User: What surface does this antibody Fv cover on the FZ domain of Frizzled and smoothened-like protein Q from Dictyostelium discoideum?

Target: KLGGSCELIDSNSPCFSKLNYTNFYLQPGDSITQLNKNVSDIIRMLEFTTPECKPNAINIMCLKSYPKCETYNETLSNNTNIIFNLPSLPCNSICLKAETPCKIFIDNFIKDLSCNSNFSNGAPMFPINST

Starting design: VH: QVQLVQSGAEVKKPGASVKVSCKASGYISTEDFIHWVRQAPGQGLEWVGWIWPDSGFTFYAQKFRGRVTMTRDTSISTAYMELSRLRSDDTAVYYCARSNLDPGSKPYRIDPWGRGTLVTVSS VL: QAVLTQPPSVSGAPGQRVTISCTGSSSNIGAGPYVHWYQQLPGTAPKLLIYENNKRPSGVPDRFSGSKSGTSASLAITGLQAEDEADYYCQSATHDYLIPVFGGGTQLTVL

The predicted pose of the binder on its target:
């Protein structure tokens, strides 16, 4: 119950069949229905952007919004096992492919998509050597 | 067959706010946007911004950011534009108008237009 | 501060042909977005006249035509009539289609 859950990417997702994995990390308290709607609205807007922007923005939007879910089983010092899930973060290079050609779109509709930003703990949101 | 019916004329003092409504009669698709365009006396058309009612997304012209808010109430098919900190040069007819974001067409043809709402800002 | 440049006025005699130019740039008209035209009769709201460069909505006479070439567009009115006396606006968008851009308007006088 630590962190979020691994959820199936199904045909209700606007990113269905656009990702090479089947399960994504959903943060605690987030709604799949609302996530699907928000991403769908943004992707519909991207139909009207440039050829240099559209595929790169779809790619980073899908990877950011439906990050691959990784499940871990760790043994604590008291011999208690815990199972937890973490998102696999998209690479900085993938983010940068969208940032420049989509700048006006990102600045107005996906404002927290800044490729060199960090979480509050200082970790990068788009790591340079992500796998 | 869609008609846009706007609220009536407003007279305001500088520093006040105004909220203009735009009610759609007839079918509005999920791909329809509502633009707000103003026209000062004797002047041309000036785009203020748009709202996409299905999503609630808005986009404002730079000149109006910080002073304009566009909202909607989908249950009564009505869009709103609120302009704050009014000045005399905000005196204009404010039009609402529809455009359609059909994937098969490039966006932003603007049809139909409301009749306009005169907002007069004077001391 | 109109992004698209139109002549402030044009005139013609009844029955004549007039054209109204709309000059943009590589960041708007030249990048692919359609050009639309609006007619505004005195005291009324603008009305769509030409859409997608050269298409007429139902009810617009075929004496109104539009074209687009490079970074510019043109509205042509043939067989000019007294009721054509109005203001005419071109409109396009930035290359990302997010921002509509208008011309400054052209006042047509029928002599």
């Amino acid at each position: 119950k630590l962190g979020g859950s691994c959820e199936l990417i199904d045909s209700n997702s606007p990113c269905f069949s656009k990702l090479n994995y089947t399960n994504f990390y959903l943060q605690p308290g987030d709604s799949i229905t609302q996530l699907n709607k928000n991403v769908s609205d943004i992707i519909r807007m991207l139909e009207f952007t440039t050829p240099e922007c559209k595929p790169n923005a779809i790619n980073i939007m899908c990877l950011k919004s439906y990050p691959k879910c990784e499940t871990y089983n760790e043994t604590l010092s008291n011999n208690t096992n815990i199972i937890f899930n973490l998102p696999s973060l998209p690479c900085n290079s993938i983010c940068l492919k969208a940032e420049t050609p989509c700048k006006i779109f990102i600045d107005n509709f996906i404002k927290d998509l800044s490729c060199n930003s960090n979480f509050s703990n200082g970790a990068p949101m788009f790591p340079i050597n992500s796998t | 067959q869609v008609q846009l019916v706007q609220s009536g004329a407003e007279v305001k003092k500088p520093g006040a706010s105004v909220k203009v409504s735009c009610k759609a009669s007839g079918y509005i698709s999920t791909e329809d946007f509502i633009h707000w365009v103003r026209q000062a006396p004797g002047q041309g058309l000036e785009w203020v911004g748009w709202i996409w009612p299905d999503s609630g997304f808005t986009f404002y012209a730079q000149k109006f950011r910080g002073r304009v808010t566009m909202t909607r109430d989908t249950s009564i098919s009505t869009a709103y534009m609120e302009l704050s900190r009014l000045r005399s040069d905000d005196t204009a007819v404010y039009y609402c108008a529809r455009s359609n974001l059909d994937p098969g067409s490039k966006p932003y043809r603007i049809d139909p237009w409301g009749r306009g709402t005169l907002v007069t800002v004077s001391s | 501060q109109a992004v698209l440049t139109q002549p402030p006025s044009v005139s013609g005699a009844p029955g004549q042909r007039v054209t109204i130019s709309c000059t943009g740039s590589s960041s708007n008209i030249g990048a692919g977005p359609y050009v639309h035209w609006y007619q505004q009769l005195p005291g009324t709201a603008p009305k769509l006249l030409i859409y997608e460069n050269n298409k007429r909505p139902s009810g617009v006479p075929d004496r109104f035509s539009g074209s687009k070439s490079g970074t510019s567009a043109s509205l042509a009115i043939t067989g000019l009539q007294a009721e054509d006396e109005a203001d005419y606006y071109c409109q396009s968008a930035t290359h990302d289609y997010l921002i509509p851009v208008f011309g400054g308007g052209t006042q047509l006088t029928v002599l």

Expert: It covers a mostly helical surface, where the target's charged Lys37, Asp41 and Arg44 adjoin a hydrophobic patch around Met45, Phe48, Phe105 and Phe109. Binder residues are marked VH or VL, and numbering is sequential along each chain. All structures and outcomes here are predictions, untested by experiment.

User: What about aspartate in place of VH Trp52, glycine in place of VH Asp54 and glutamate in place of VL His95?

Expert: VH Trp52 rests against target Asp41, Arg44 and Met45. VH Asp54 forms salt bridges with Lys37 and Arg44 but lies near Asp41, and VL His95 touches Thr50. Predicted binding is about level with the parent, meaning the best design so far, which is kept. VH Asp52 pairs with Arg44 and touches Met45, VH Gly54 grazes Lys37, and VL Glu95 meets Thr50 near the target's like-charged Glu52. Gains and losses may cancel.

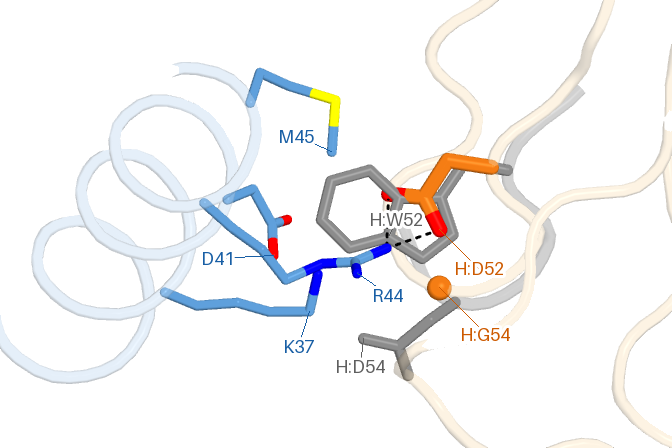
Aspartate in place of VH Trp52 and glycine in place of VH Asp54, with old side chains gray, new ones orange and target Lys37, Asp41, Arg44 and Met45 blue. In every panel, a dashed line is a polar contact in that particular model; a bond that most other predictions lack is treated as absent in the text.

User: And aspartate in place of VH Glu31, leucine in place of VH Pro107 and asparagine in place of VL Tyr97?

Expert: The glutamate pairs with target Arg44, the tyrosine touches Phe48, and the proline has no steady partner. The set is predicted to be harmless, but is not kept. Aspartate and asparagine preserve those contacts, which may explain it, though some others lapse.

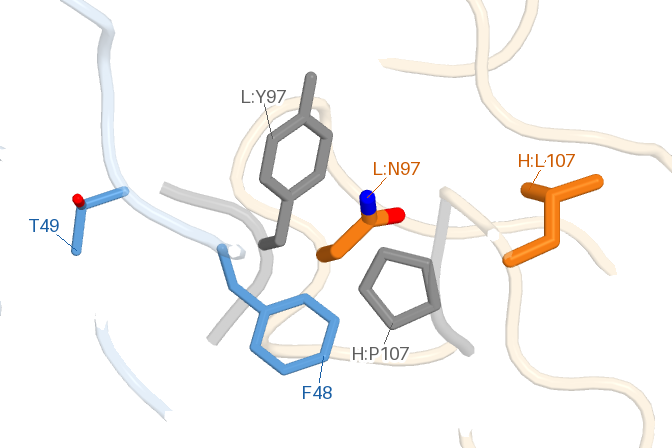
Asparagine in place of VL Tyr97 and leucine in place of VH Pro107, with target Phe48 and Thr49.

User: What of tryptophan in place of both VH Thr30 and VH Pro107, with tyrosine in place of VH Glu31?

Expert: The threonine only brushes target Arg44, the glutamate's partner, and the proline lacks a lasting contact. These edits are expected to hurt. The complex cannot be modelled reliably, so lost charge and added bulk are only possible causes.

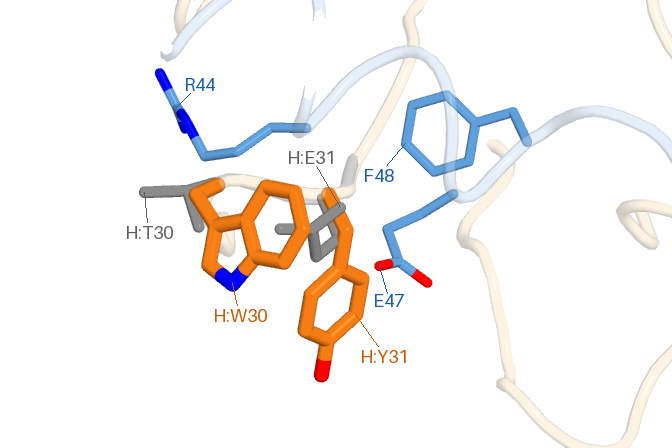
Tryptophan in place of VH Thr30 and tyrosine in place of VH Glu31 near target Arg44, Glu47 and Phe48, with the parent overlaid on the new pose.

User: How about aspartate in place of VH Trp52, isoleucine in place of VH Pro107 and glycine in place of VL Tyr97?

Expert: Besides the proline, this removes the rings lying against target Asp41, Arg44, Met45 and Phe48. The variant is predicted to bind far worse. Its placement is uncertain, but losing both aromatics may strip away too much packing.

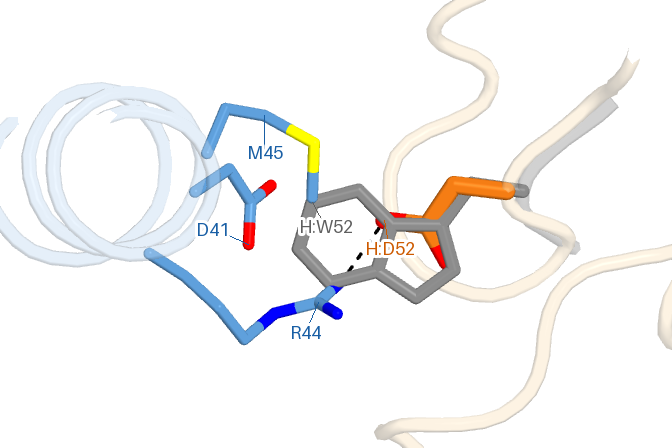
Aspartate in place of VH Trp52, with target Asp41, Arg44 and Met45.

User: And leucine in place of VH Pro107 alone?

Expert: The proline has no regular contact to lose. The edit is expected neither to help nor to hurt, and the parent stays. Leucine reaches target Phe48, but VL Tyr97 leaves that ring and VH Glu31 loses its salt bridge, perhaps an even trade.

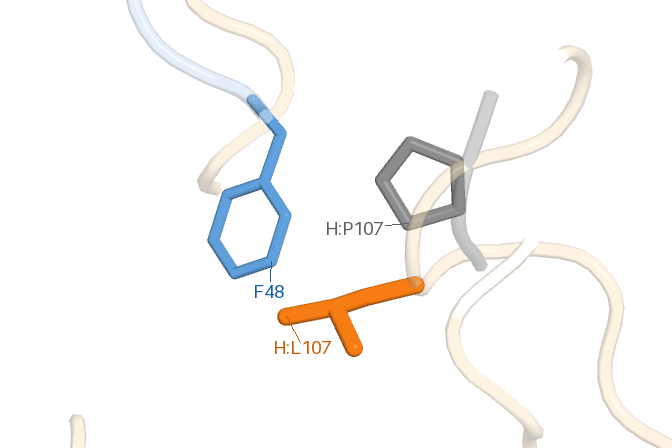
Leucine in place of VH Pro107, with target Phe48.

User: What about tryptophan in place of VH Glu31, isoleucine in place of VH Phe33 and histidine in place of VH Ser55?

Expert: The old residues meet target Arg44, Met45 and Asp41, respectively. This is expected to be a much weaker binder. No dependable arrangement emerges, and no single edit can be blamed.

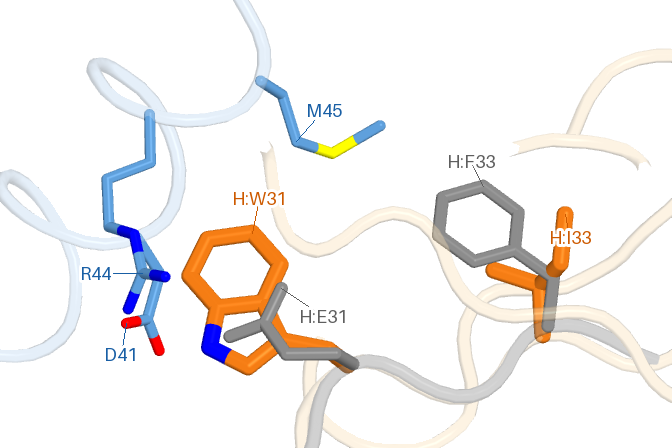
Tryptophan in place of VH Glu31 and isoleucine in place of VH Phe33 near target Asp41, Arg44 and Met45, with the parent overlaid on the new pose.

User: What does isoleucine in place of VH Leu101 do?

Expert: This CDR-H3 leucine lies against target Phe48. The variant is predicted to bind more weakly. Its contacts are unclear, though branching next to the backbone may suit this loop poorly.

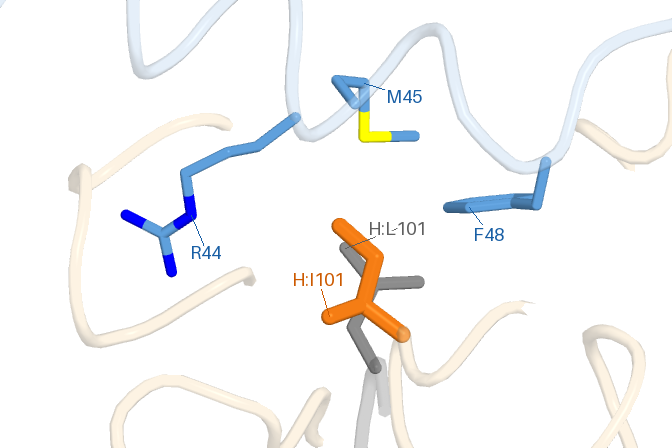
Isoleucine in place of VH Leu101, with target Arg44, Met45 and Phe48.

User: And tryptophan in place of VH Asp54, valine in place of VH Asp102 and phenylalanine in place of VH Pro103?

Expert: VH Asp54 pairs with target Lys37 and Arg44, VH Asp102 skims Phe48, and the proline has no consistent partner. Together the edits are predicted to be very harmful. Crowding or altered loop shape could be responsible, but there is no trustworthy structure to tell.

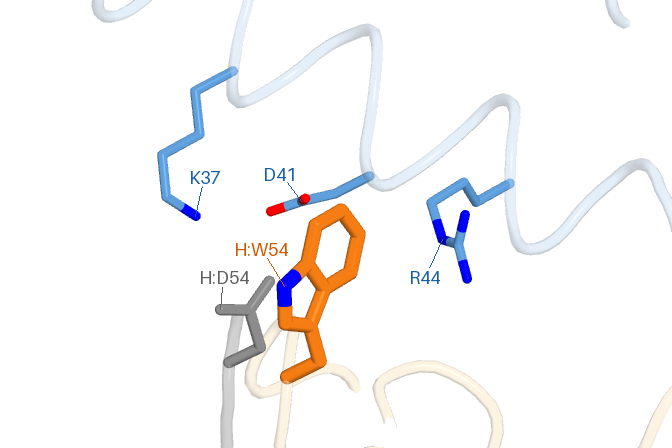
Tryptophan in place of VH Asp54, with target Lys37, Asp41 and Arg44.

User: What about just glutamine in place of VH Pro103?

Expert: That proline has no steady hold on the target. Predicted binding hardly changes, so the parent stands. Glutamine finds no partner either. VH Lys106 gains a salt bridge to target Glu47, possibly offset by packing lost elsewhere.

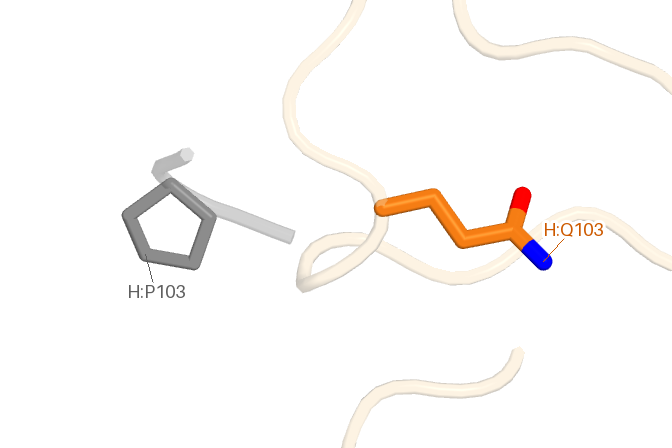
Glutamine in place of VH Pro103, with the parent overlaid on the new pose.

User: How about methionine in place of VH Leu101, leucine in place of VL Tyr97 and phenylalanine in place of VL Leu98?

Expert: VH Leu101 and VL Tyr97 touch target Phe48, while VL Leu98 meets Phe105 and Phe109. The variant is predicted to bind more tightly and becomes the parent. VH Met101 stays on Phe48, while the CDR-L3 residues trade roles: VL Leu97 reaches Ile104 and Phe105, and VL Phe98 takes Phe48. This probably fits the hydrophobic patch better, though the credit belongs to the set.

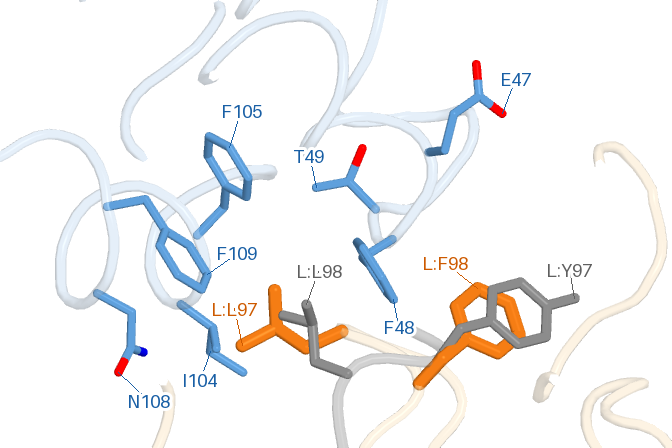
Phenylalanine in place of VL Leu98 and leucine in place of VL Tyr97 near target Phe48, Ile104, Phe105 and Phe109, with the previous parent overlaid on the new pose.

User: And arginine in place of VH Asp54?

Expert: In this parent, the CDR-H2 aspartate makes a backbone hydrogen bond with target Lys37 and pairs with Arg44, still close to Asp41. The edit is expected to help and is carried forward. Arginine forms a salt bridge with Asp41 and a hydrogen bond to target Ser40, plausibly turning repulsion into attraction.

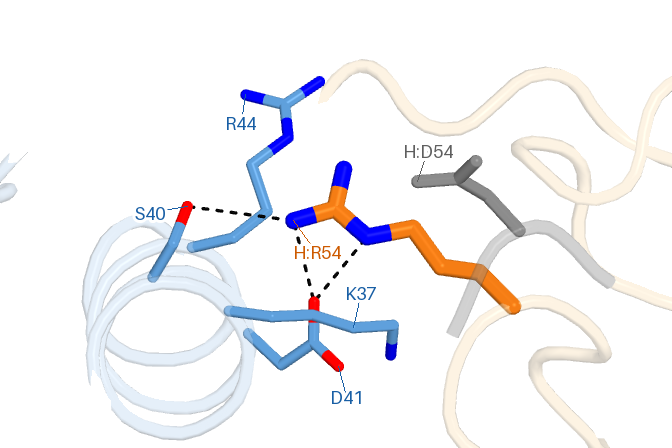
Arginine in place of VH Asp54, with target Lys37, Ser40, Asp41 and Arg44.

User: What about glycine in place of VH Arg54?

Expert: The arginine holds target Ser40 and Asp41. With glycine, the design is predicted to bind slightly better and becomes the parent. A backbone hydrogen bond to Lys37 returns, and VL Leu97 adds contacts with target Thr49 and Ile104. Removing the negative charge beside Asp41 may thus matter more than supplying a positive one. The earlier glycine and tryptophan also remove it, but their companion edits obscure the effect.

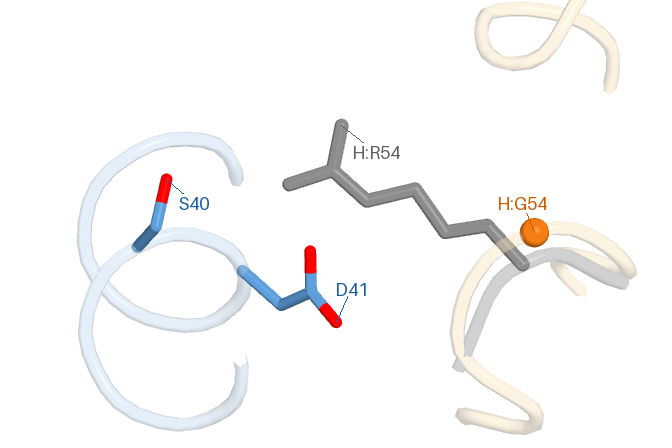
Glycine in place of VH Arg54, with target Ser40 and Asp41.

User: And glycine in place of VH Lys106?

Expert: This lysine makes no persistent target contact. The edit is predicted to be harmful and is dropped. Glycine makes none either, but VH Phe33 loses target Met45 and VL Phe98 loses Phe48. A more flexible CDR-H3 might be the cause.

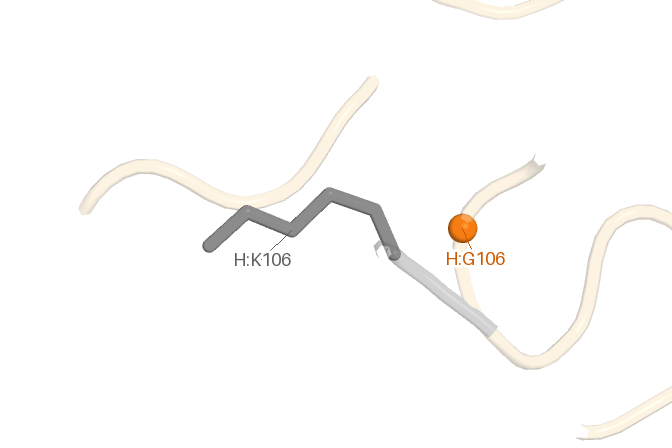
Glycine in place of VH Lys106.

User: What does threonine in place of VH Ile28 do?

Expert: This CDR-H1 isoleucine has no stable target partner. The edit is predicted to be harmless, and the parent stays. Threonine is equally unengaged, and VH Pro103 gains target Arg44. The same contacts vanish as in the previous variant, so they alone do not explain that setback.

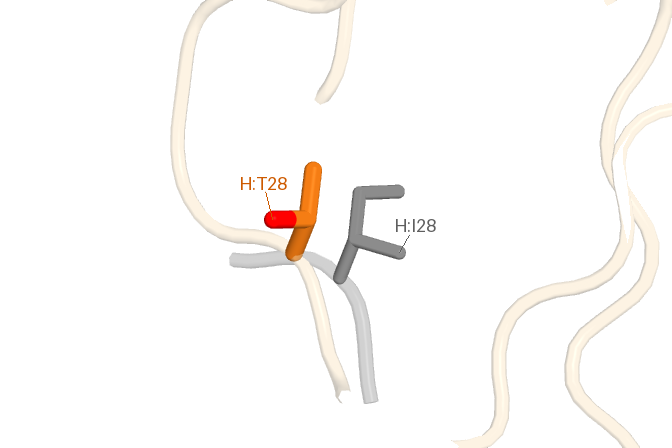
Threonine in place of VH Ile28.

User: And histidine in place of VL Asp96?

Expert: The aspartate sits against target Thr50. The variant is expected to be about as strong a binder as the parent and is not adopted. Histidine touches target Ile104 and VL Phe98 gains packing, perhaps balancing contacts lost by VL Leu97 and VH Arg65.

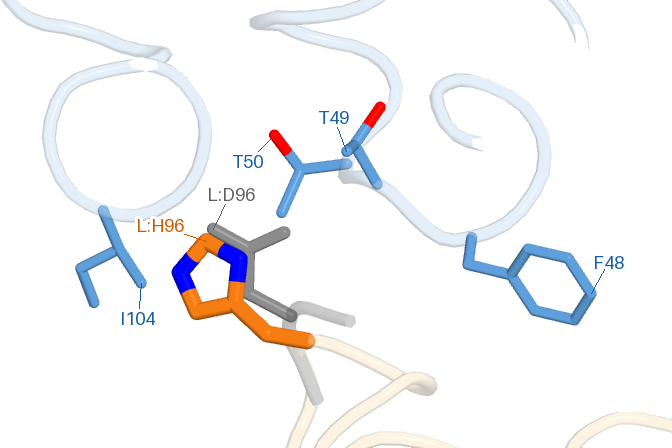
Histidine in place of VL Asp96, with target Phe48, Thr49, Thr50 and Ile104.

User: Which design is best overall?

Expert: The one carrying VH Gly54, VH Met101, VL Leu97 and VL Phe98. It is predicted to bind far better than the start, with moderate confidence in its interface.

Final design: VH: QVQLVQSGAEVKKPGASVKVSCKASGYISTEDFIHWVRQAPGQGLEWVGWIWPGSGFTFYAQKFRGRVTMTRDTSISTAYMELSRLRSDDTAVYYCARSNMDPGSKPYRIDPWGRGTLVTVSS VL: QAVLTQPPSVSGAPGQRVTISCTGSSSNIGAGPYVHWYQQLPGTAPKLLIYENNKRPSGVPDRFSGSKSGTSASLAITGLQAEDEADYYCQSATHDLFIPVFGGGTQLTVL

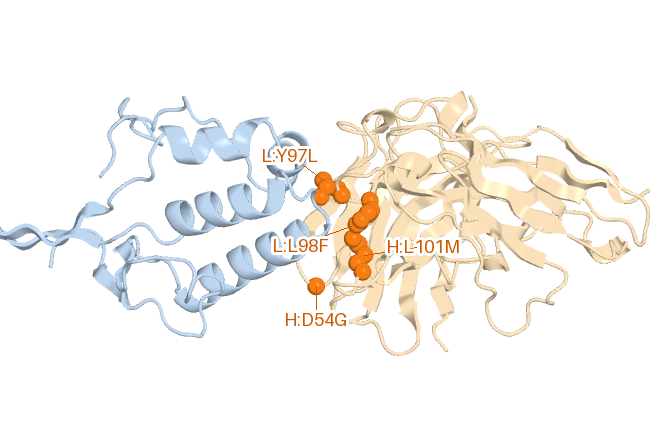
The final complex, with the target pale blue, the binder pale orange and side chains differing from the start as orange spheres.

User: What does this target want from a binder?

Expert: The predictions favor hydrophobic side chains around target Phe48, supplied by VH Met101, VH Pro107, VL Phe98 and VL Leu97. That leucine also makes a backbone hydrogen bond with Phe48 and reaches Ile104, Phe105 and Phe109. Aromatic VH Phe33, Trp50, Trp52 and Phe57 cover target Met45, while VH Phe59 and Arg65 meet Asn108, though no variant isolates their contributions.

At the charged edge, they favor an acid at VH position 31 for target Arg44, and glycine or arginine over aspartate at VH position 54 beside Asp41. They argue against isoleucine at VH position 101, glycine at VH position 106 and, less certainly, adding several bulky residues to the VH loops at once or removing the rings of VH Trp52 and VL Tyr97 together.